Helix 1 of a minibinder against a DUF6378 domain-containing protein: interface edits and their predicted effects

The surface of the DUF6378 domain-containing protein that the binder covers is mostly acidic. Loops rich in aspartate and glutamate surround a smaller patch of aromatic and aliphatic side chains, supplied by two strands and a helical stretch near the end of the chain. A partner must therefore answer both negative charge and exposed hydrophobic surface. The binder is a 70-residue minibinder that meets this surface mainly with its first helix, helped by the loop and strand that follow. Structures and effects alike were computed, each effect being judged from the interface scores a structure prediction model gave; none was measured.

Target sequence: MTESILQEAQRLIHGQRNKDYGHPRENFGHTAALFSAYLGIEVTMLDVAQLMMLLKMSRQHGTGYHRDSTTDIAGYAGCIERCYDEPVDVIEGEVVQRQWLSLADVPAGVIVTDRASNSKDLWRISAHSGLLEIKFEDENHWDDDTAHRSGSPLTDWDNFGPFTEVLA

Starting design: QYDPLQVAFRSVFALHRAGIPAALVALEGNRFRLQLPDGRVLDAELDGSIVRFTLHDGDRTRTAEVDLDN

A model of the two together, with the target as the first chain:
């Protein structure tokens, strides 16, 4: 019967609110785009979530403690985690994270990672050059594949697949 | 500590940066094999931080070790 605030927030952001508003990355991303257009400045998903927390804090400042407002604040913190730390495809059959068997099929500009366990190296076909670029986790720049520039096929990389879309 | 698939990936990319098109053709446990141009094959065995490479060039072989920690 009596859930804690944290238990209720966890249930709501993965249940009813997800059903009503969609995944928070999509919902807050949409809201952020609308605010940005209206205000003429960049508003991020993080800004949206934090602004909603401030509204709930303001309500409690005026009225005193309300469990629902506190639950909502915890819920927005959980939504931030869902925006930045969850993969796009969290459950089979709901939202399908795009995968390709070959880099040759990956659209230009799409960032992917290989099948290696715990790999954080990133791959893309540059939308500007058309060349394969790789960013290693321990570096802060993209390197192009010299052999691909010289005509080697992208299928040289197939056994590192499947390649899974990385959403930021 | 070191993932053999990740070591293979970095090995292939290093060869590609040198302009040598290579492809991963087998990986099992801590061993992998790269196909190189002109029928050459590069075998590798990961042991802790040490990678032992064996280059097969026809009937000739050459070996080298690389310490990933250095």

The first mutant carried F13Y, in helix 1 of the binder. Binding-wise, it was predicted to be about unchanged, and the edit was not kept. F13 had lain against the target's I134, F136 and W157 and its acidic D143, D144 and D145. Y13 kept the three hydrophobic neighbours but left the aspartates, and the salt bridges from the binder's R10 to D138 and R17 to D143 also disappeared. The retained hydrophobic contacts may have offset these losses.

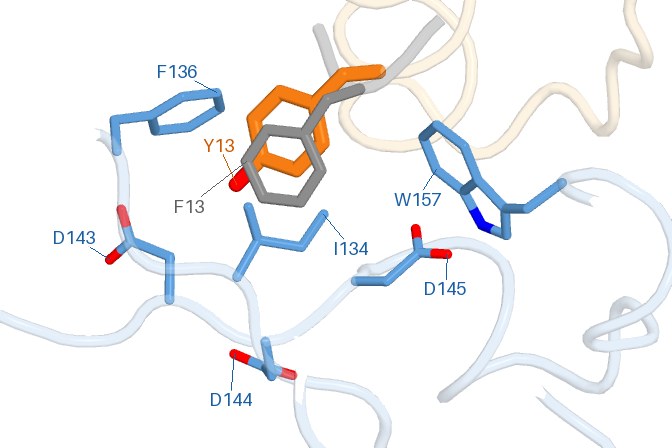
Close-up of F13Y, with the target's I134, F136, D143, D144, D145 and W157. Throughout, dashed lines are the polar contacts of just the one model drawn; the text counts only contacts that most of the models share.

The next mutant carried R10F, one turn earlier in the same helix. Should R10F be adopted, the target was expected to be held far more weakly, so the edit was dropped. R10 had formed salt bridges with the target's D121 and D138 while resting on F136. The model could not place F10 reliably. A likely reason is that neutral phenylalanine cannot pair with the acids around it.

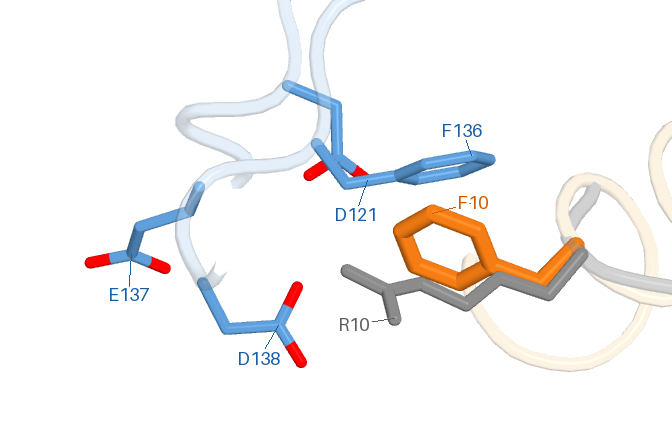
Close-up of R10F, laid onto the earlier design's pose, with the target's D121, F136, E137 and D138.

F9I changed a helix 1 residue that faces the aromatic patch. With F9I, the binder was predicted to bind the target far more avidly, and this mutant became the best design so far. F9 had touched the target's D121, W123, I134, F136, W157 and F160, whereas I9 touched only D114, W123 and F160. The binder's Q6 and R10 lost their bonds to D121, and F13 lost W157, while H16 gained a backbone hydrogen bond to T146. The contacts do not explain so large a gain; the smaller side chain may simply fit better.

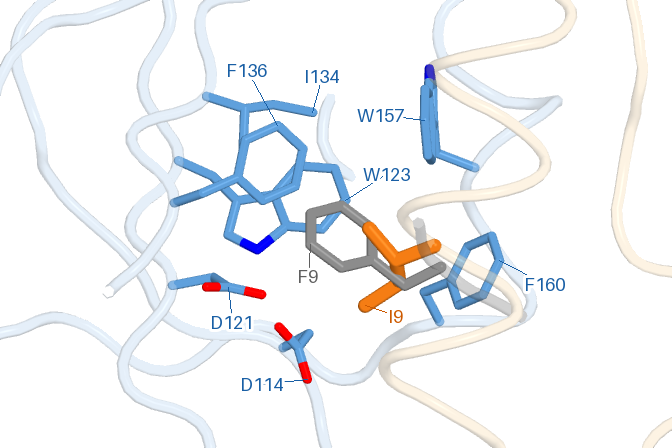
Close-up of F9I, with the target's D114, D121, W123, I134, F136, W157 and F160.

Three edits were then combined: D3W in the leading loop, A8M in helix 1 and A23D in strand 1. Binding-wise, the triple mutant was predicted to be severely impaired, and the best design so far stood. D3 had only grazed the target's A116 and N118, A8 had packed on F160, and A23 on D156. None of the three new side chains was placed with confidence. D23 would bring negative charge towards D156, which may have hurt, but the edits cannot be separated.

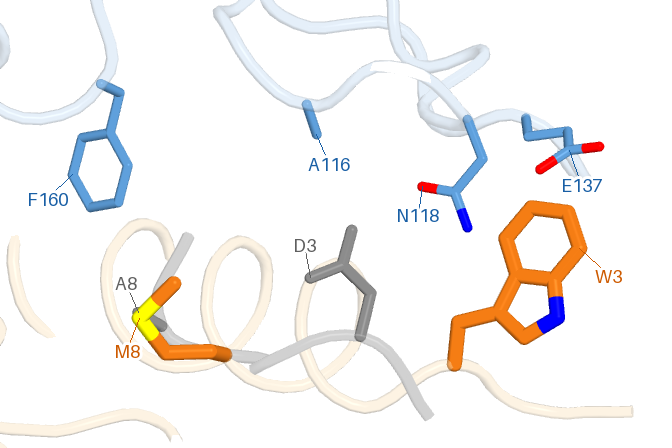
Close-up of D3W and A8M, with the target's A116, N118, E137 and F160.

Another mutant joined A8L and H16L in helix 1 to L24K in strand 1. Should these edits be adopted, the target was predicted to be held far more weakly, and they were discarded. L8 still packed on the target's F160. L16 lost the histidine's hydrogen bonds to D145 and T146 and its contacts with A147 and W157, touching T146 and S150 instead. K24 gave up N159 and F160 without finding a steady partner. Leucine's inability to hydrogen-bond through its side chain may have contributed, though the share of each edit is unknown.

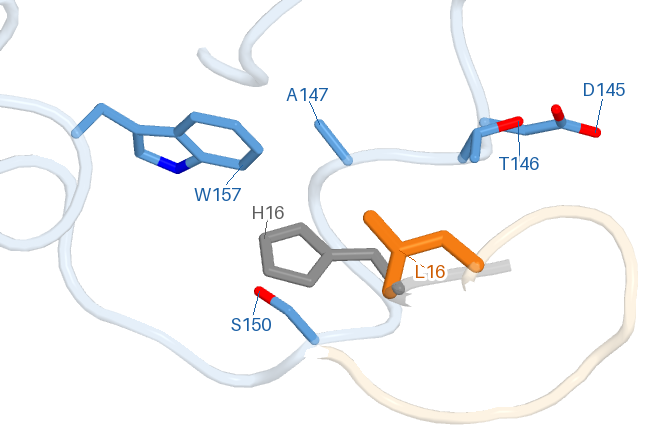
Close-up of H16L, with the target's D145, T146, A147, S150 and W157.

L5N and H16Y were tried together, at the two ends of the helix's contact face. With this pair, the binder was expected to bind the target far less avidly, and neither edit was kept. L5 had packed on the target's R115, A116 and F160; N5 hydrogen-bonded to D114 but kept only A116 among those neighbours. Y16 exchanged the histidine's bonds to D145 and T146 for one to D156, and kept W157. Small, polar asparagine probably covers hydrophobic surface less well than leucine, but the two effects remain entangled.

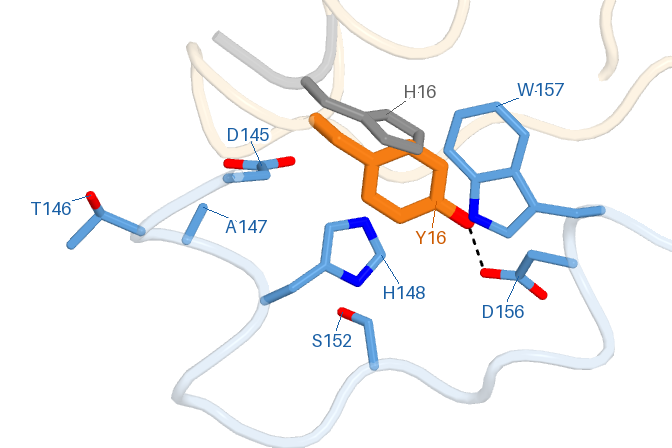
Close-up of H16Y, with the target's D145, T146, A147, H148, S152, D156 and W157.

L5R, V12M and F13L, all in helix 1, made up the next mutant. Binding-wise, it was predicted to be improved, and it became the best design so far. Where L5 had offered only hydrophobic contact, R5 formed salt bridges with the target's D114 and D121 and a hydrogen bond to S119, while still packing on F160. M12 kept W157 and F160 and added D156. L13 held I134 and F136 and reached D145 and W157, though the salt bridge from the binder's R17 to D143 was lost. Arginine's charge suits this acidic edge, but no edit can be credited alone.

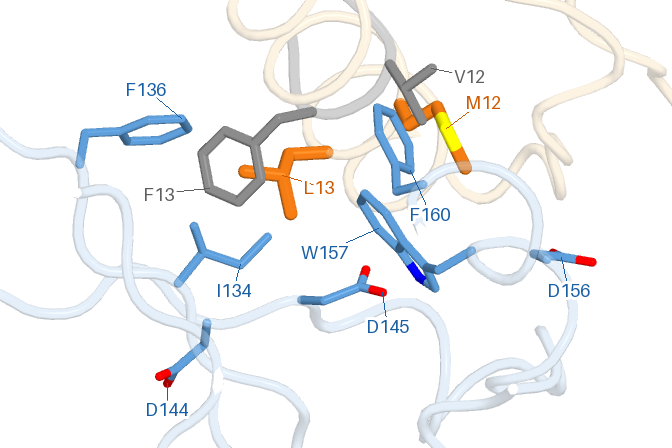
Close-up of F13L and V12M, with the target's I134, F136, D144, D145, D156, W157 and F160.

R10K and L13F in helix 1 were combined with A22E in the loop after it. Should they be adopted, the target was predicted to be held far more weakly, and the best design so far stood. K10 kept F136 and the salt bridge with the target's E139 but lost the one with D138. F13 gave up F136 for D143. E22 gained a backbone hydrogen bond to S152, yet its negative charge near D156 may have been unfavourable. The separate contributions are unresolved.

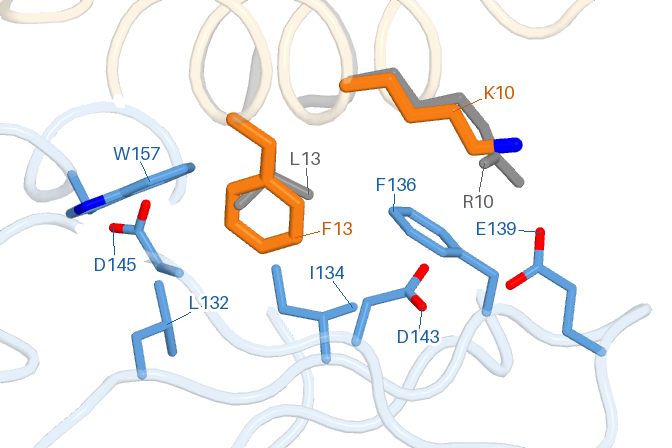
Close-up of L13F and R10K, with the target's L132, I134, F136, E139, D143, D145 and W157.

Q6R in helix 1 was paired with A44G in strand 3. With both edits, the binder was expected to bind the target more avidly, and the pair was carried forward in a new best design so far. Q6 had hydrogen-bonded to the target's D121; R6 formed salt bridges with D121 and E137 and still packed on F136. Position 44 had no steady target contact before or after. The added positive charge is the likelier source of the gain, though A44G was not tested apart.

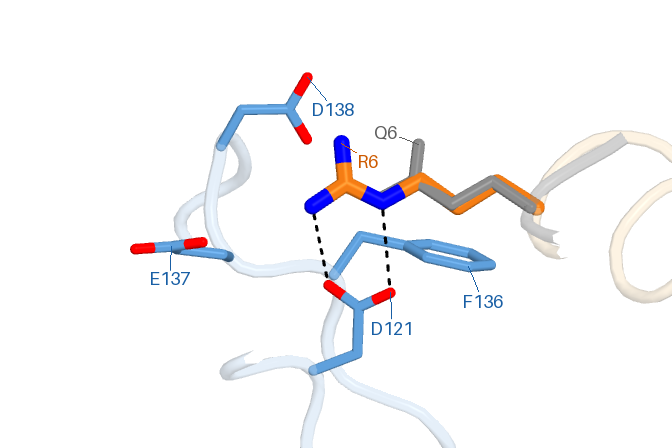
Close-up of Q6R, with the target's D121, F136, E137 and D138.

R5E, L13R and I20L came next, the last of these in the loop after helix 1. Binding-wise, the triple mutant was predicted to be severely impaired, and it was rejected. E5 lost the salt bridges of R5 and sat near the target's D114, where like charges should repel. R13 gained a salt bridge with D143 but gave up F136 and W157. I20 had only brushed S150, and L20 made no steady contact. The edits were not separated.

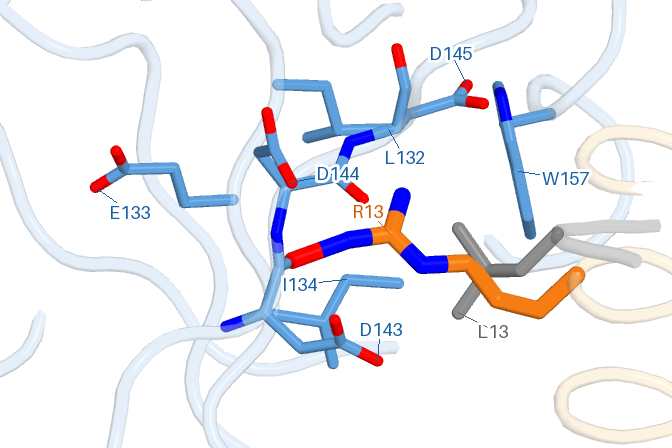
Close-up of L13R, with the target's L132, E133, I134, D143, D144, D145 and W157.

A22K changed the loop after helix 1 on its own. Should A22K be adopted, the target was predicted to be held far more weakly, so alanine stayed. A22 had made a backbone hydrogen bond to the target's S152; K22 lost it and only grazed D156. The binder's H16 also lost its backbone hydrogen bond to T146 and its contacts with S150 and S152. The bulkier, charged side chain may have disturbed this close approach.

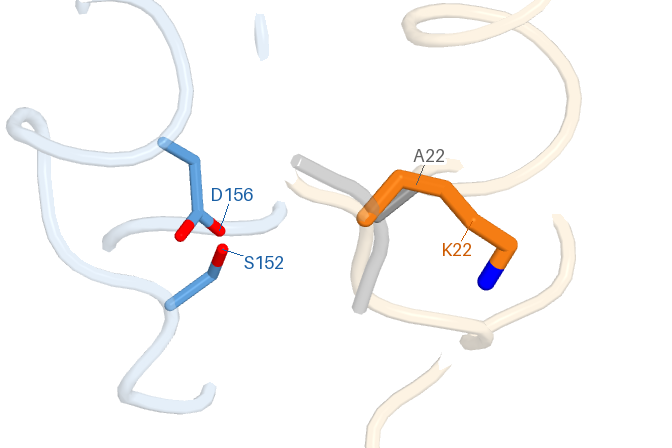
Close-up of A22K, with the target's S152 and D156.

I9L in helix 1 was then combined with L27I in strand 1. With these edits, the binder was predicted to bind the target far less avidly, and neither was retained. L9 kept the target's W123, F136, W157 and F160 and added I134, while I27 still packed on F160. The visible losses lay elsewhere: the binder's H16 lost its hydrogen bonds to T146 and S152. Why two such conservative edits should cost so much is not clear from the contacts.

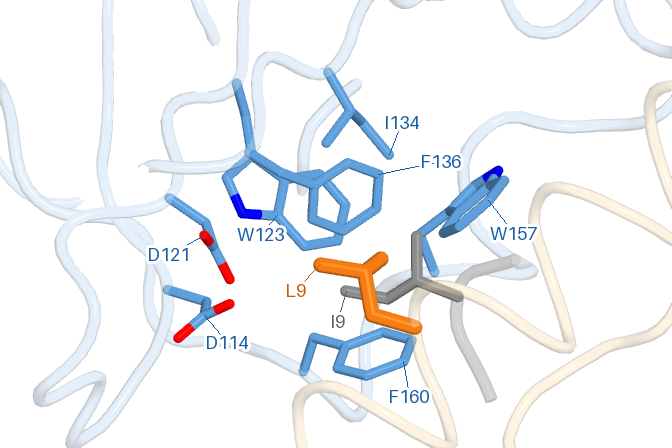
Close-up of I9L, with the target's D114, D121, W123, I134, F136, W157 and F160.

I9L appeared again, now with V25I in strand 1. Binding-wise, this mutant too was predicted to be severely impaired, and the best design so far was unchanged. L9 made the same contacts as in the previous mutant, and I25 gained a backbone hydrogen bond to the target's N159. The binder's H16 again lost T146 and S152. The shared I9L is a plausible culprit, but neither pair isolates it.

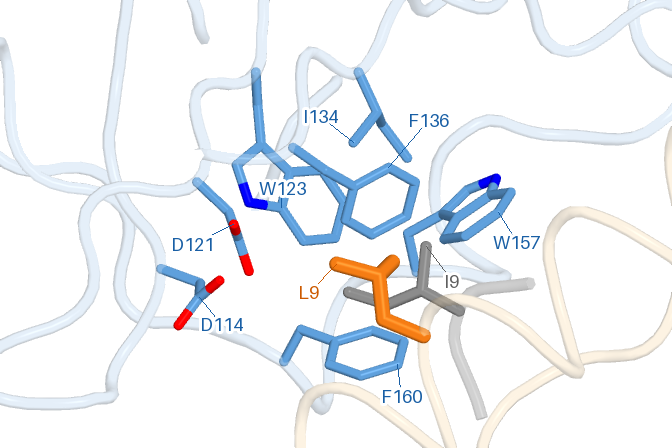
Close-up of I9L, with the target's D114, D121, W123, I134, F136, W157 and F160.

R5L, I9K and M12V altered three helix 1 positions at once. Should they be adopted, the target was expected to be held far more weakly, and all three were dropped. L5 packed on the target's A116 and F160 but lost the arginine's bonds to D114, D121 and S119. K9 formed salt bridges with D114 and D121 but lost W157, and V12 lost D156. Moving the charge from position 5 to position 9 may have exchanged a good hydrophobic contact for a poorer one, though the edits stay confounded.

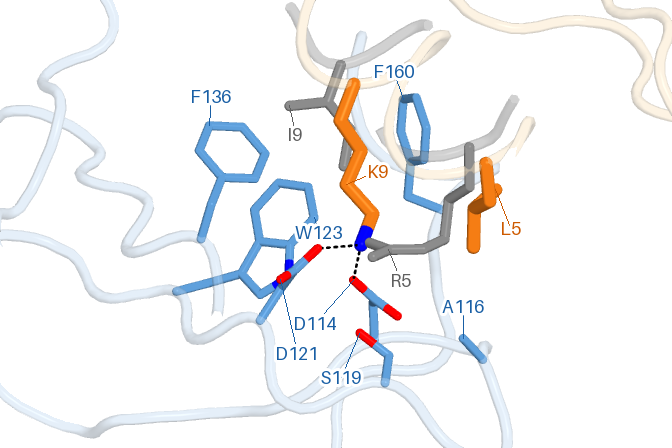
Close-up of I9K and R5L, with the target's D114, A116, S119, D121, W123, F136 and F160.

V25T was tested alone in strand 1. With V25T, the binder was predicted to bind the target about as before, and valine was kept. Both V25 and T25 only skimmed the target's N159. An edit between side chains of similar size, at the margin of the interface, would be expected to matter little.

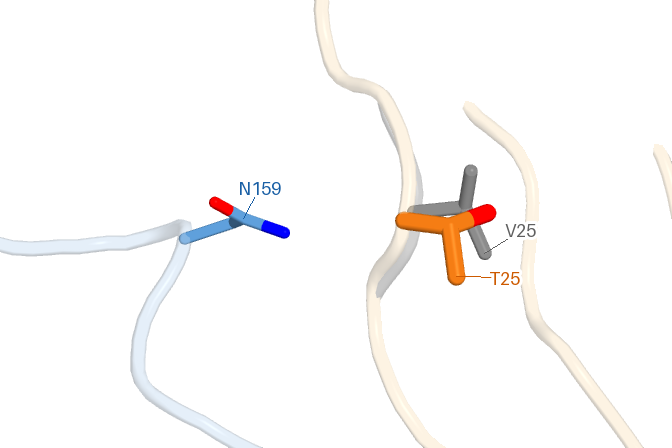
Close-up of V25T, with the target's N159.

The following mutant combined I20Q in the loop with A23R and L27S in strand 1. Binding-wise, it was predicted to be severely impaired, and it was not carried forward. Q20 found no steady contact, and R23 still packed on the target's D156 but formed no salt bridge with it. S27 gained a backbone hydrogen bond to R115 but lost F160, perhaps because serine is too small and polar to replace leucine there. The individual costs are unknown.

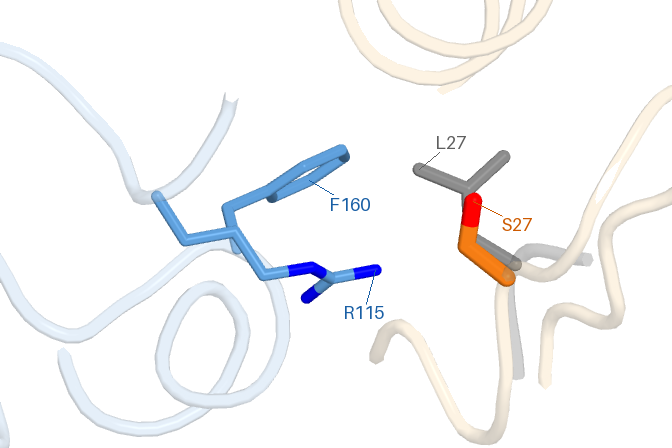
Close-up of L27S, with the target's R115 and F160.

I9M returned to the aromatic patch as a single edit. Should I9M be adopted, the target was predicted to be held more weakly, so isoleucine remained. M9 kept the target's W123, F136 and F160 and touched D121, but lost W157. The binder's H16 also lost its hydrogen bonds to T146 and S152. The longer, more flexible methionine may fit this patch less well.

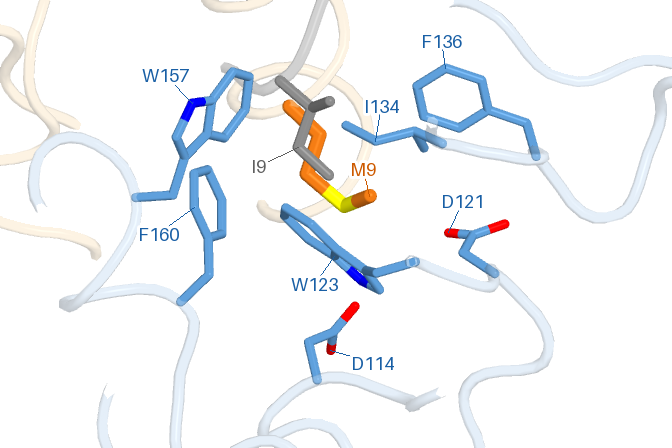
Close-up of I9M, with the target's D114, D121, W123, I134, F136, W157 and F160.

The best design overall was therefore the one carrying L5R, Q6R, F9I, V12M, F13L and A44G, predicted to bind far better than the starting design.

Final design: QYDPRRVAIRSMLALHRAGIPAALVALEGNRFRLQLPDGRVLDGELDGSIVRFTLHDGDRTRTAEVDLDN

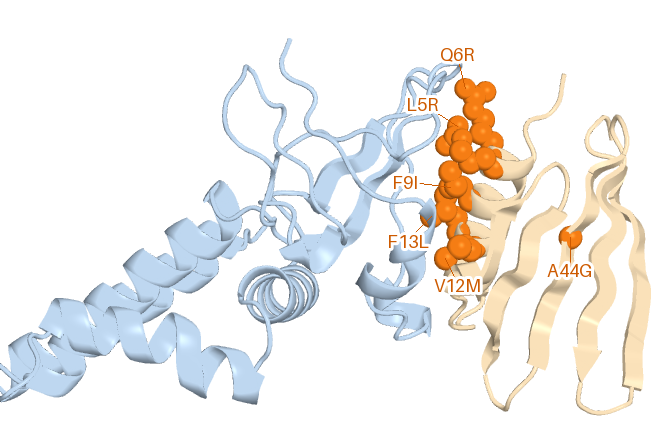
The whole final complex, with the target in pale blue, the binder in pale orange and the side chains that differ from the start as orange spheres.

Taken together, the predictions favor a binder that sets arginines against the target's acidic loops and compact hydrophobic side chains against its aromatic patch. Position 10 needs arginine: phenylalanine alone was very costly, and lysine appeared only in a failed combination. Arginines at positions 5 and 6, facing D114, D121 and E137, came with gains, though always alongside other edits. Position 9 has the clearest preference, for isoleucine over phenylalanine or methionine, each compared singly; leucine and lysine failed only in company. Position 13 favors a hydrophobic residue against I134, F136 and W157. Leucine arrived there with a gain, and tyrosine was no better than phenylalanine.

Methionine at position 12 and leucine at positions 24 and 27 also belong to the favored hydrophobic contacts, with less certainty. Histidine is best kept at position 16, where it bonds to D145, T146 and S152, although its replacements were never tested alone. Position 22 should stay alanine, since lysine alone was very damaging, while position 25 tolerates threonine. What to avoid is added negative charge near D114 or D156, a caution that fits every such mutant but rests on combined edits. A new salt bridge is also no guarantee of a gain: those formed by K9 and R13 came in mutants predicted to bind far worse.